Scientist: The target is the Pcc1-like subunit of the KEOPS complex from Halobacteria, possibly one domain of it: MNADTLQTELEEAGELMVTVEEIDEPLELHLHDAEIGSETITLELADGELVFDLDSVVGYWKHLHSLEDYGL

The starting nanobody is: QVQLVETGGGLVQPGGSLRLSCTASGFTFSDSFMNWVRQAPGKGLEWLSGIAASPKIRYYADSVKGRFTISRDNAKNTLYLQMNSLQPDDTAVYFCARSPKIERRSGIDYWGQGTQVTVSS

Where do they meet, numbering each chain sequentially?

Colleague: Mainly at the binder's CDR2 loop. Binder K56, R58 and framework Y60 pair backbones with target strand residues D53, V51 and E49, while binder A53, S54 and I57 meet the acidic target loop around E22. All structures and binding changes here are computed, not measured.

Scientist: The first step substitutes I to R at position 57 and R to F at 58. I57 rests against target V20, E22 and I23; R58 salt-bridges target D53. Upgrade or downgrade?

Colleague: A large predicted downgrade, with no reliable pose. Putting charge among hydrophobic residues while removing a salt bridge probably explains it.

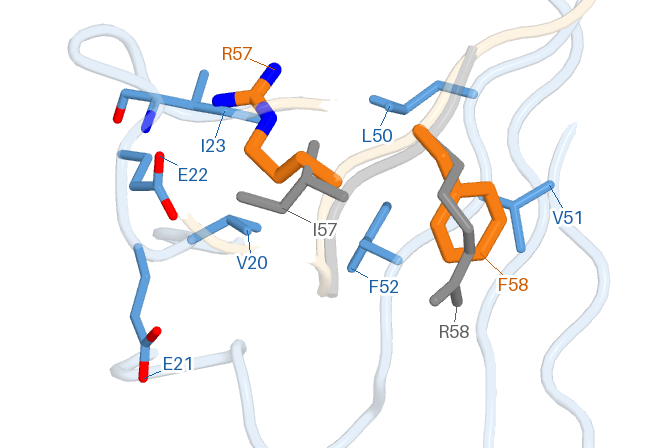
I to R at 57 and R to F at 58, overlaid on the earlier pose, with old side chains gray, new ones orange and target residues, including V20, I23 and V51, blue. Dashes in these pictures mark polar contacts in a single prediction; some don't hold up in repeat predictions, and the text doesn't count them.

Scientist: Take K to D at 56 and R to Y at 58. K56 salt-bridges target E21 and D55, as R58 does target D53. Is binding unchanged?

Colleague: No, predicted binding falls sharply, and the binder has no convincing placement. Losing two positive charges and adding a negative one likely suits this acidic surface poorly.

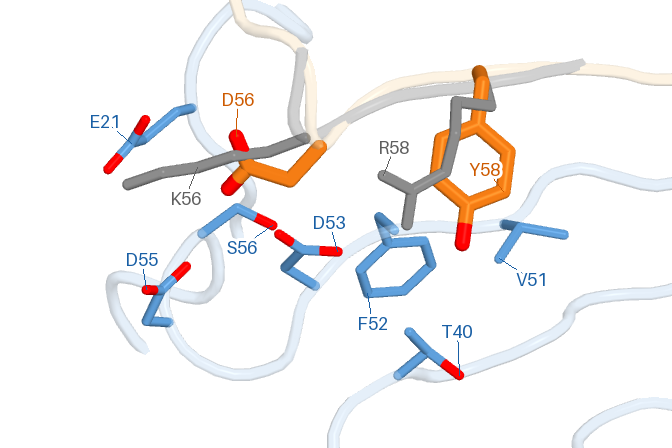
K to D at 56 and R to Y at 58, overlaid on the earlier pose near target E21, D53 and D55.

Scientist: Next, S to Y at 54 and K to I at 56. S54 hydrogen-bonds to target E22, beside K56's salt bridges. Is this a poorer binder?

Colleague: Yes, far poorer in the prediction, with its position uncertain. Isoleucine cannot form salt bridges, and tyrosine may crowd the loop.

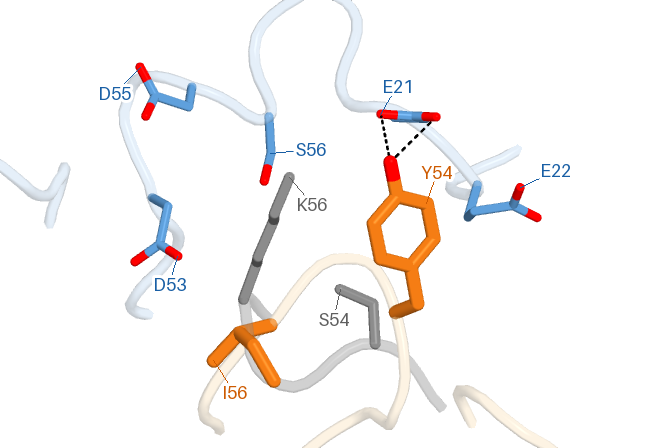
S to Y at 54 and K to I at 56, near target E21, E22 and D55.

Scientist: What is the outcome of A to H at 53 and R to I at 58? A53's backbone bonds to target E22; R58 holds target V51 and D53.

Colleague: A predicted reduction. H53 adds packing against target E22. I58 keeps the backbone bond but loses the salt bridge, a likely cost, and binder K56 also lets go of target E21.

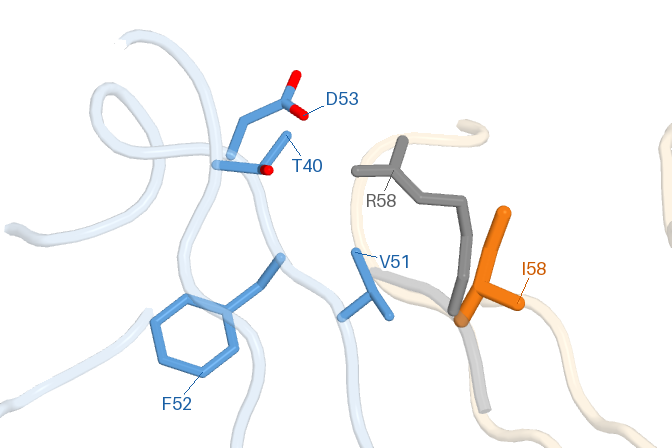
R to I at 58, near target V51 and D53.

Scientist: Consider S to N at 54 and R to K at 104, in CDR3. S54 bonds twice to target E22; R104 only grazes target I23. I claim this binds better. Agree?

Colleague: Disagree; it is predicted to bind far worse, without a trustworthy pose. Asparagine may fit less well than the smaller serine, but either substitution could be responsible.

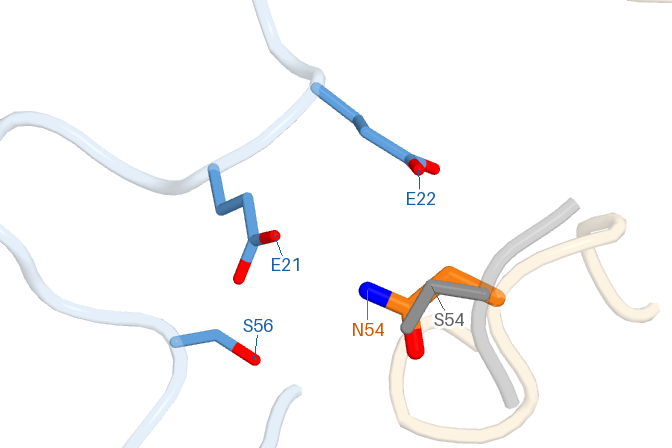
S to N at 54, near target E21 and E22.

Scientist: Now K to N at 56 and I to Y at 102. K56 bridges target E21 and D55, while I102 brushes target E22. Upgrade or downgrade?

Colleague: A steep computed downgrade, with no dependable placement. The missing positive charge is a plausible cause. The start remains the running best.

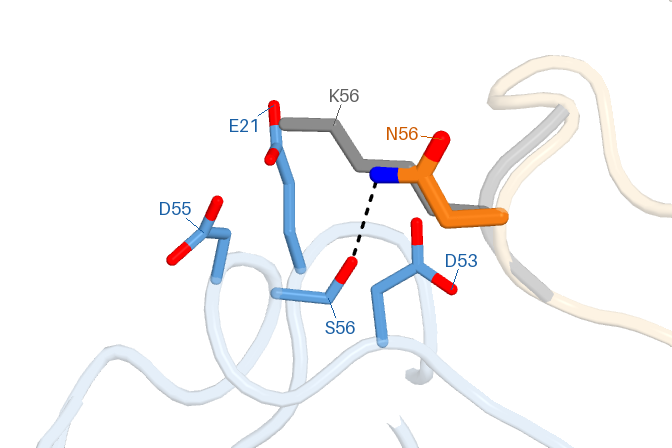
K to N at 56, near target E21 and D55.

Scientist: Do A to H at 53 and P to G at 55 leave binding unchanged? A53 has its backbone bond to target E22; P55 has no lasting contact.

Colleague: No, predicted binding goes up, making this the running best. H53 keeps that bond and adds another hydrogen bond and packing with target E22. G55 makes no steady contact but may relax the loop, so the credit is unresolved.

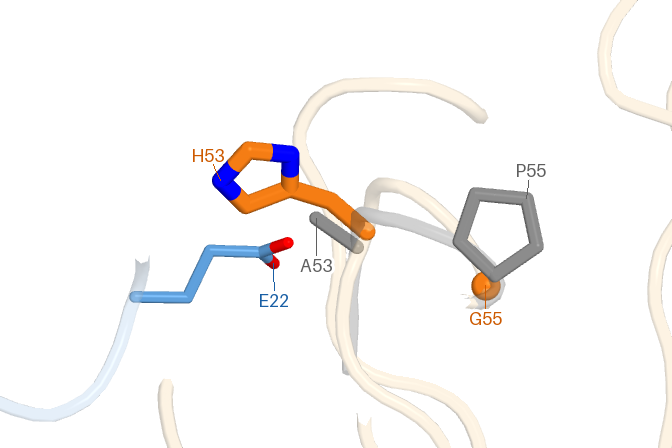
A to H at 53 and P to G at 55, near target E22.

Scientist: From there, H to N at 53 and S to R at 54, replacing two residues hydrogen-bonded to target E22. Is it poorer than the running best?

Colleague: Yes, a poorer binder as modelled. N53 hardly reaches target E22, while R54 leans on it and salt-bridges target E21. That bridge apparently cannot repay the lost hydrogen bonds.

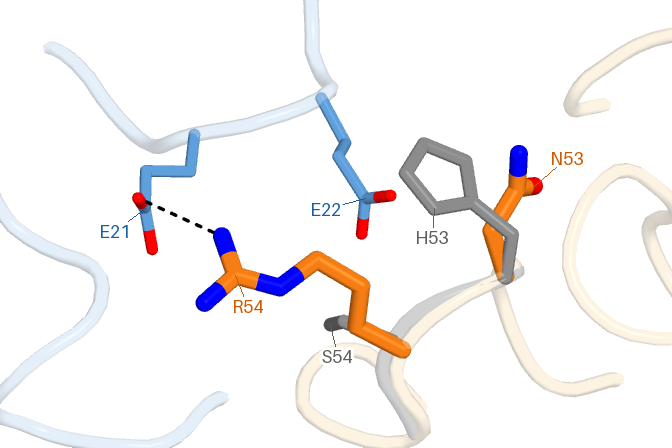
H to N at 53 and S to R at 54, near target E21 and E22.

Scientist: What comes of Y to L at 59 and R to S at 104? Here Y59 skims target E49, and R104 salt-bridges target D47.

Colleague: No meaningful predicted shift, so neither is kept. L59 settles against target L50, and S104 loses the bridge. The effects may cancel, or both may be small.

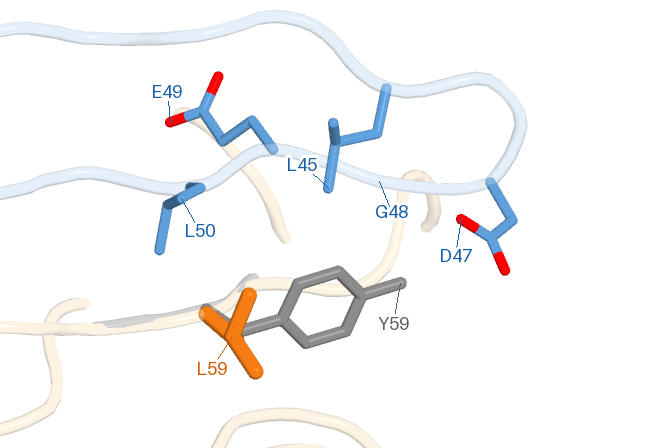
Y to L at 59, near target E49 and L50.

Scientist: This step has H to A at 53 and G to E at 107. H53 bonds and packs with target E22; G107 has no stable contact. I claim it binds better. Agree?

Colleague: Agree, it is predicted to, and becomes the running best. A53 retains only the backbone bond and E107 has no steady partner on the target, but binder R105 gains a salt bridge to target D47. Perhaps CDR3 shifts favorably.

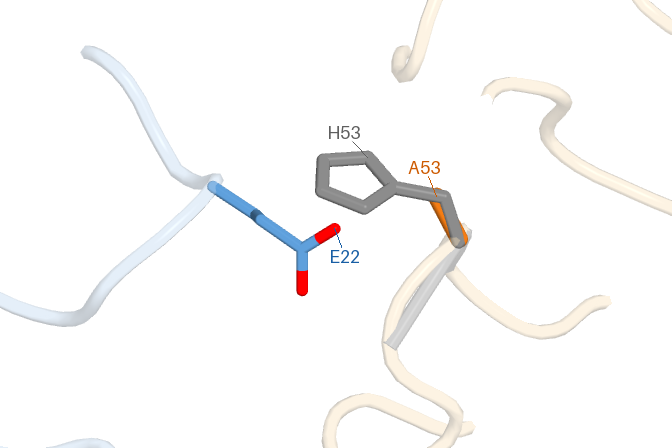
H to A at 53, near target E22.

Scientist: Then K to A at 56 and R to K at 105. K56 bridges target E21 and D55, and R105 bridges target D47. Upgrade or downgrade?

Colleague: A predicted downgrade. A56 preserves the backbone bond and packing with target D53, but the salt bridges vanish at both positions. Backbone pairing seems unable to compensate.

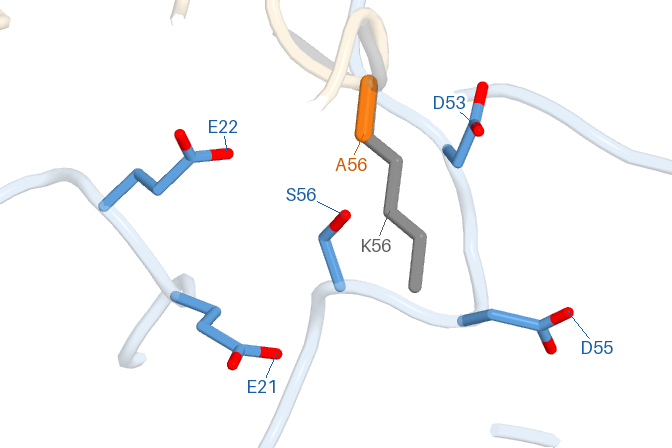
K to A at 56, near target E21, D53 and D55.

Scientist: Is binding unchanged by I to M at 57 and I to H at 102? I57 now sits against target I23 and F52; I102 just reaches target I23.

Colleague: No, computed binding goes down. M57 keeps both contacts and adds target V20, while H102 grazes target E22. The contacts don't explain the drop.

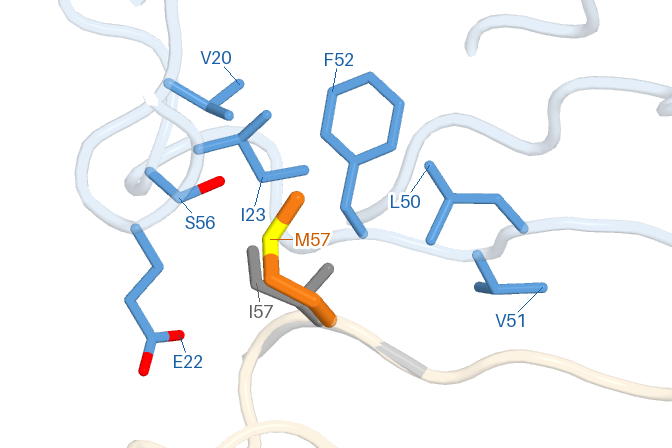
I to M at 57, near target V20, I23 and F52.

Scientist: Try I to P at 57 and R to T at 104. I57 has that same packing, and R104 now lacks a steady contact. A poorer binder?

Colleague: Yes, much poorer by prediction. P57 touches target E22 and I23 but loses F52, and T104 stays unengaged. Binder K56 loses its backbone bond to target D53 and bridge to E21. Proline probably distorts the strand pairing, despite new bonds from binder D62.

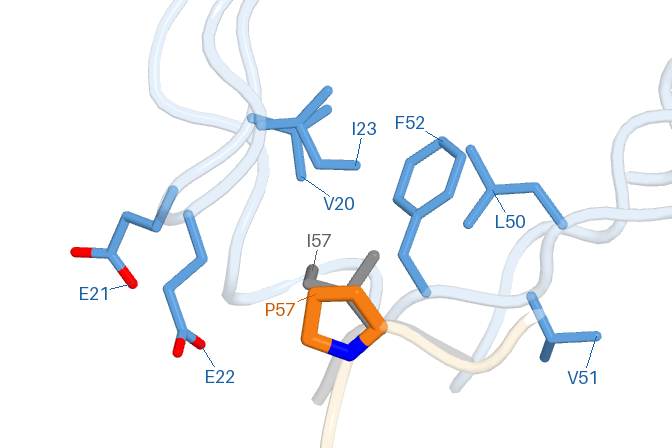
I to P at 57, near target E22, I23 and F52.

Scientist: What results from S to N at 54 with R to I at 58? S54 bonds to target E22, and R58 to target V51 and D53.

Colleague: A large predicted reduction. N54 keeps a hydrogen bond to target E22, but the backbone bonds from binder positions 53 and 54 disappear. I58 still pairs with target V51, yet the bridges to target D53 and E21 go. These losses likely outweigh new contacts around target D47.

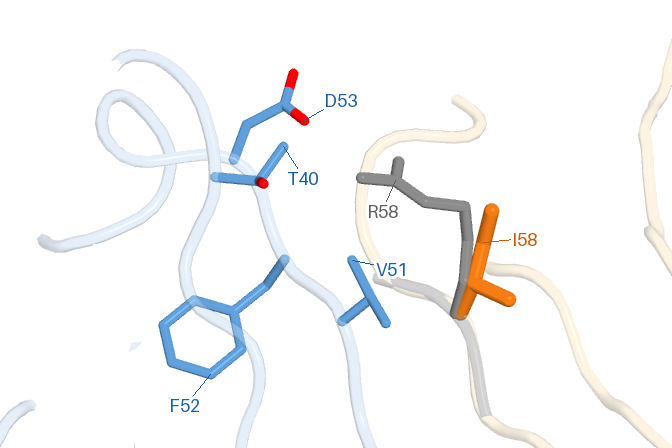
R to I at 58, near target V51, F52 and D53.

Scientist: Take K to S at 101 and S to H at 106, where neither old residue steadily touches the target. I claim it beats the running best. Agree?

Colleague: Agree, predicted binding improves, and both carry forward. Neither new residue makes a lasting contact, though binder Y59 gains packing against target G48. An indirect effect through CDR3's shape is possible, but the contacts say little.

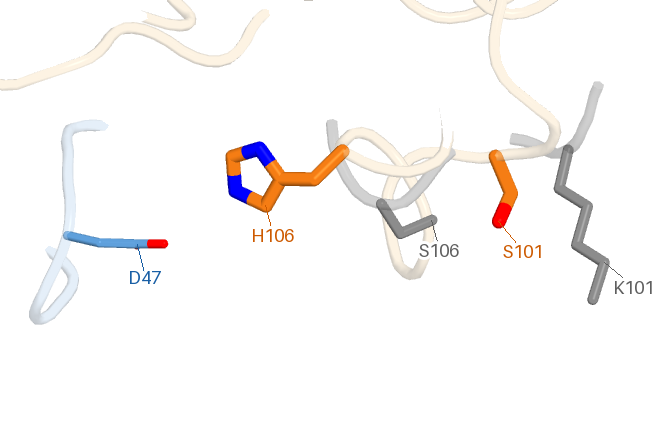
K to S at 101 and S to H at 106, with target D47.

Scientist: Next, A to Y at 52 and K to R at 56. A52 touches target E22; K56 has its usual bridges and lies against target S56. Upgrade or downgrade?

Colleague: A modelled downgrade. Y52 adds target I23, and R56 keeps the bridges but leaves target S56. Binder E103 also loses hold of target D24. Extra bulk at either position may disturb the fit.

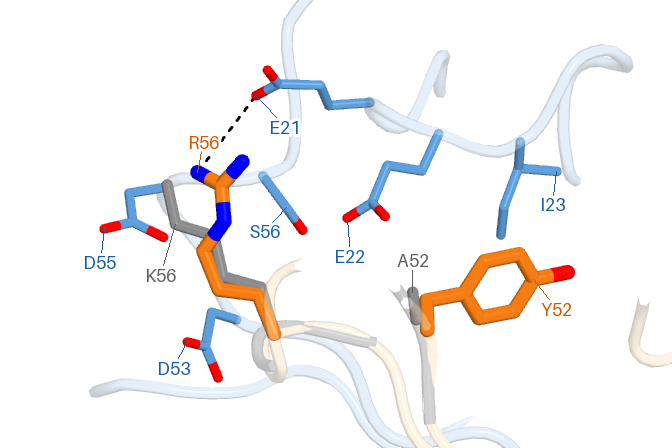
A to Y at 52 and K to R at 56, near target E21, I23 and D55.

Scientist: Do D to K at 31, in CDR1, and A to P at 53 leave binding unchanged? D31 has no regular contact; A53's backbone bonds to target E22.

Colleague: Yes, essentially unchanged in the prediction, so the running best stands. K31 remains unengaged. Proline cannot donate the backbone bond, but it and binder F33 now press against target E22, which may compensate.

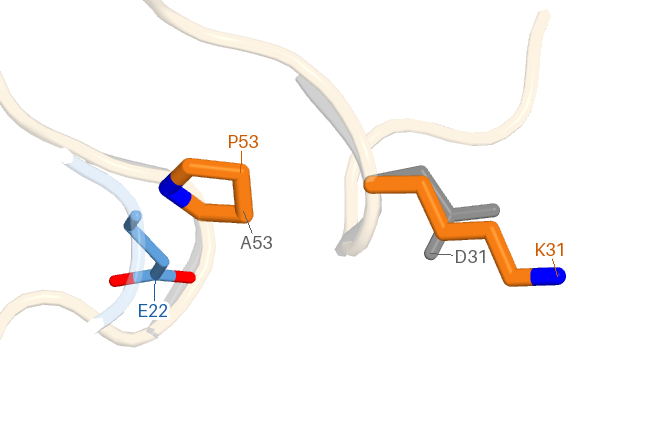
D to K at 31 and A to P at 53, with target E22.

Scientist: Consider I to V at 57 and E to P at 103. I57 contacts target V20, I23 and F52. E103 bonds to target D24's backbone, despite their like charges. A poorer binder?

Colleague: Yes, predicted to be poorer. V57 keeps only target I23, and P103 leaves target D24, merely brushing E22. Binder K56 and Y59 lose contacts too. Reduced packing and the missing hydrogen bond could both contribute.

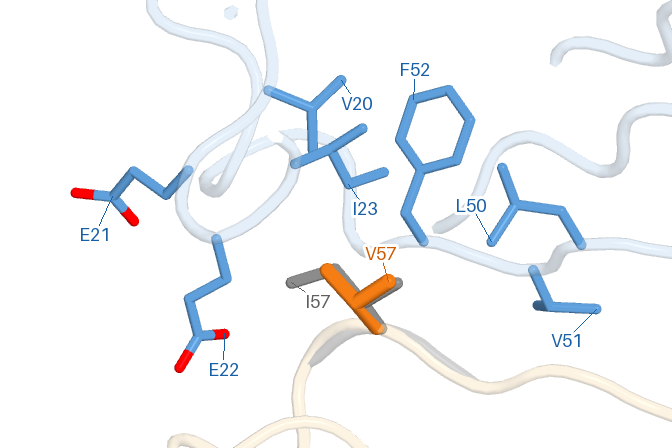
I to V at 57, near target V20, I23 and F52.

Scientist: Which design ranks highest overall?

Colleague: The one carrying P to G at 55, K to S at 101, S to H at 106 and G to E at 107. It has a confidently modelled interface and far better predicted binding than the start: QVQLVETGGGLVQPGGSLRLSCTASGFTFSDSFMNWVRQAPGKGLEWLSGIAASGKIRYYADSVKGRFTISRDNAKNTLYLQMNSLQPDDTAVYFCARSPSIERRHEIDYWGQGTQVTVSS

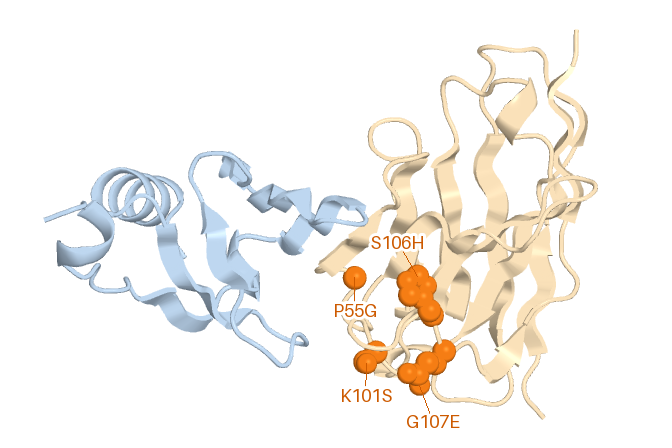
The final complex, with the target pale blue, the binder pale orange and side chains that differ from the start as orange spheres.

Scientist: What does this target want from a binder?

Colleague: The predictions favor backbone pairing through binder positions 56, 58 and 60, with positive side chains meeting acids: K56 at target E21 and D55, R58 at target D53, K65 at target E44, and R105 at target D47. They favor isoleucine at 57 against the hydrophobic patch and a small hydrogen-bonding serine at 54. Positions 53 and 59 look more tolerant. None of the retained substitutions steadily touches the target, suggesting that gains come from the loops supporting the interface.

Substitutions come in pairs, so individual blame is tentative. Still, the predictions argue against removing the positive charge at 56 or 58, enlarging 54, or replacing I57, especially with arginine or proline.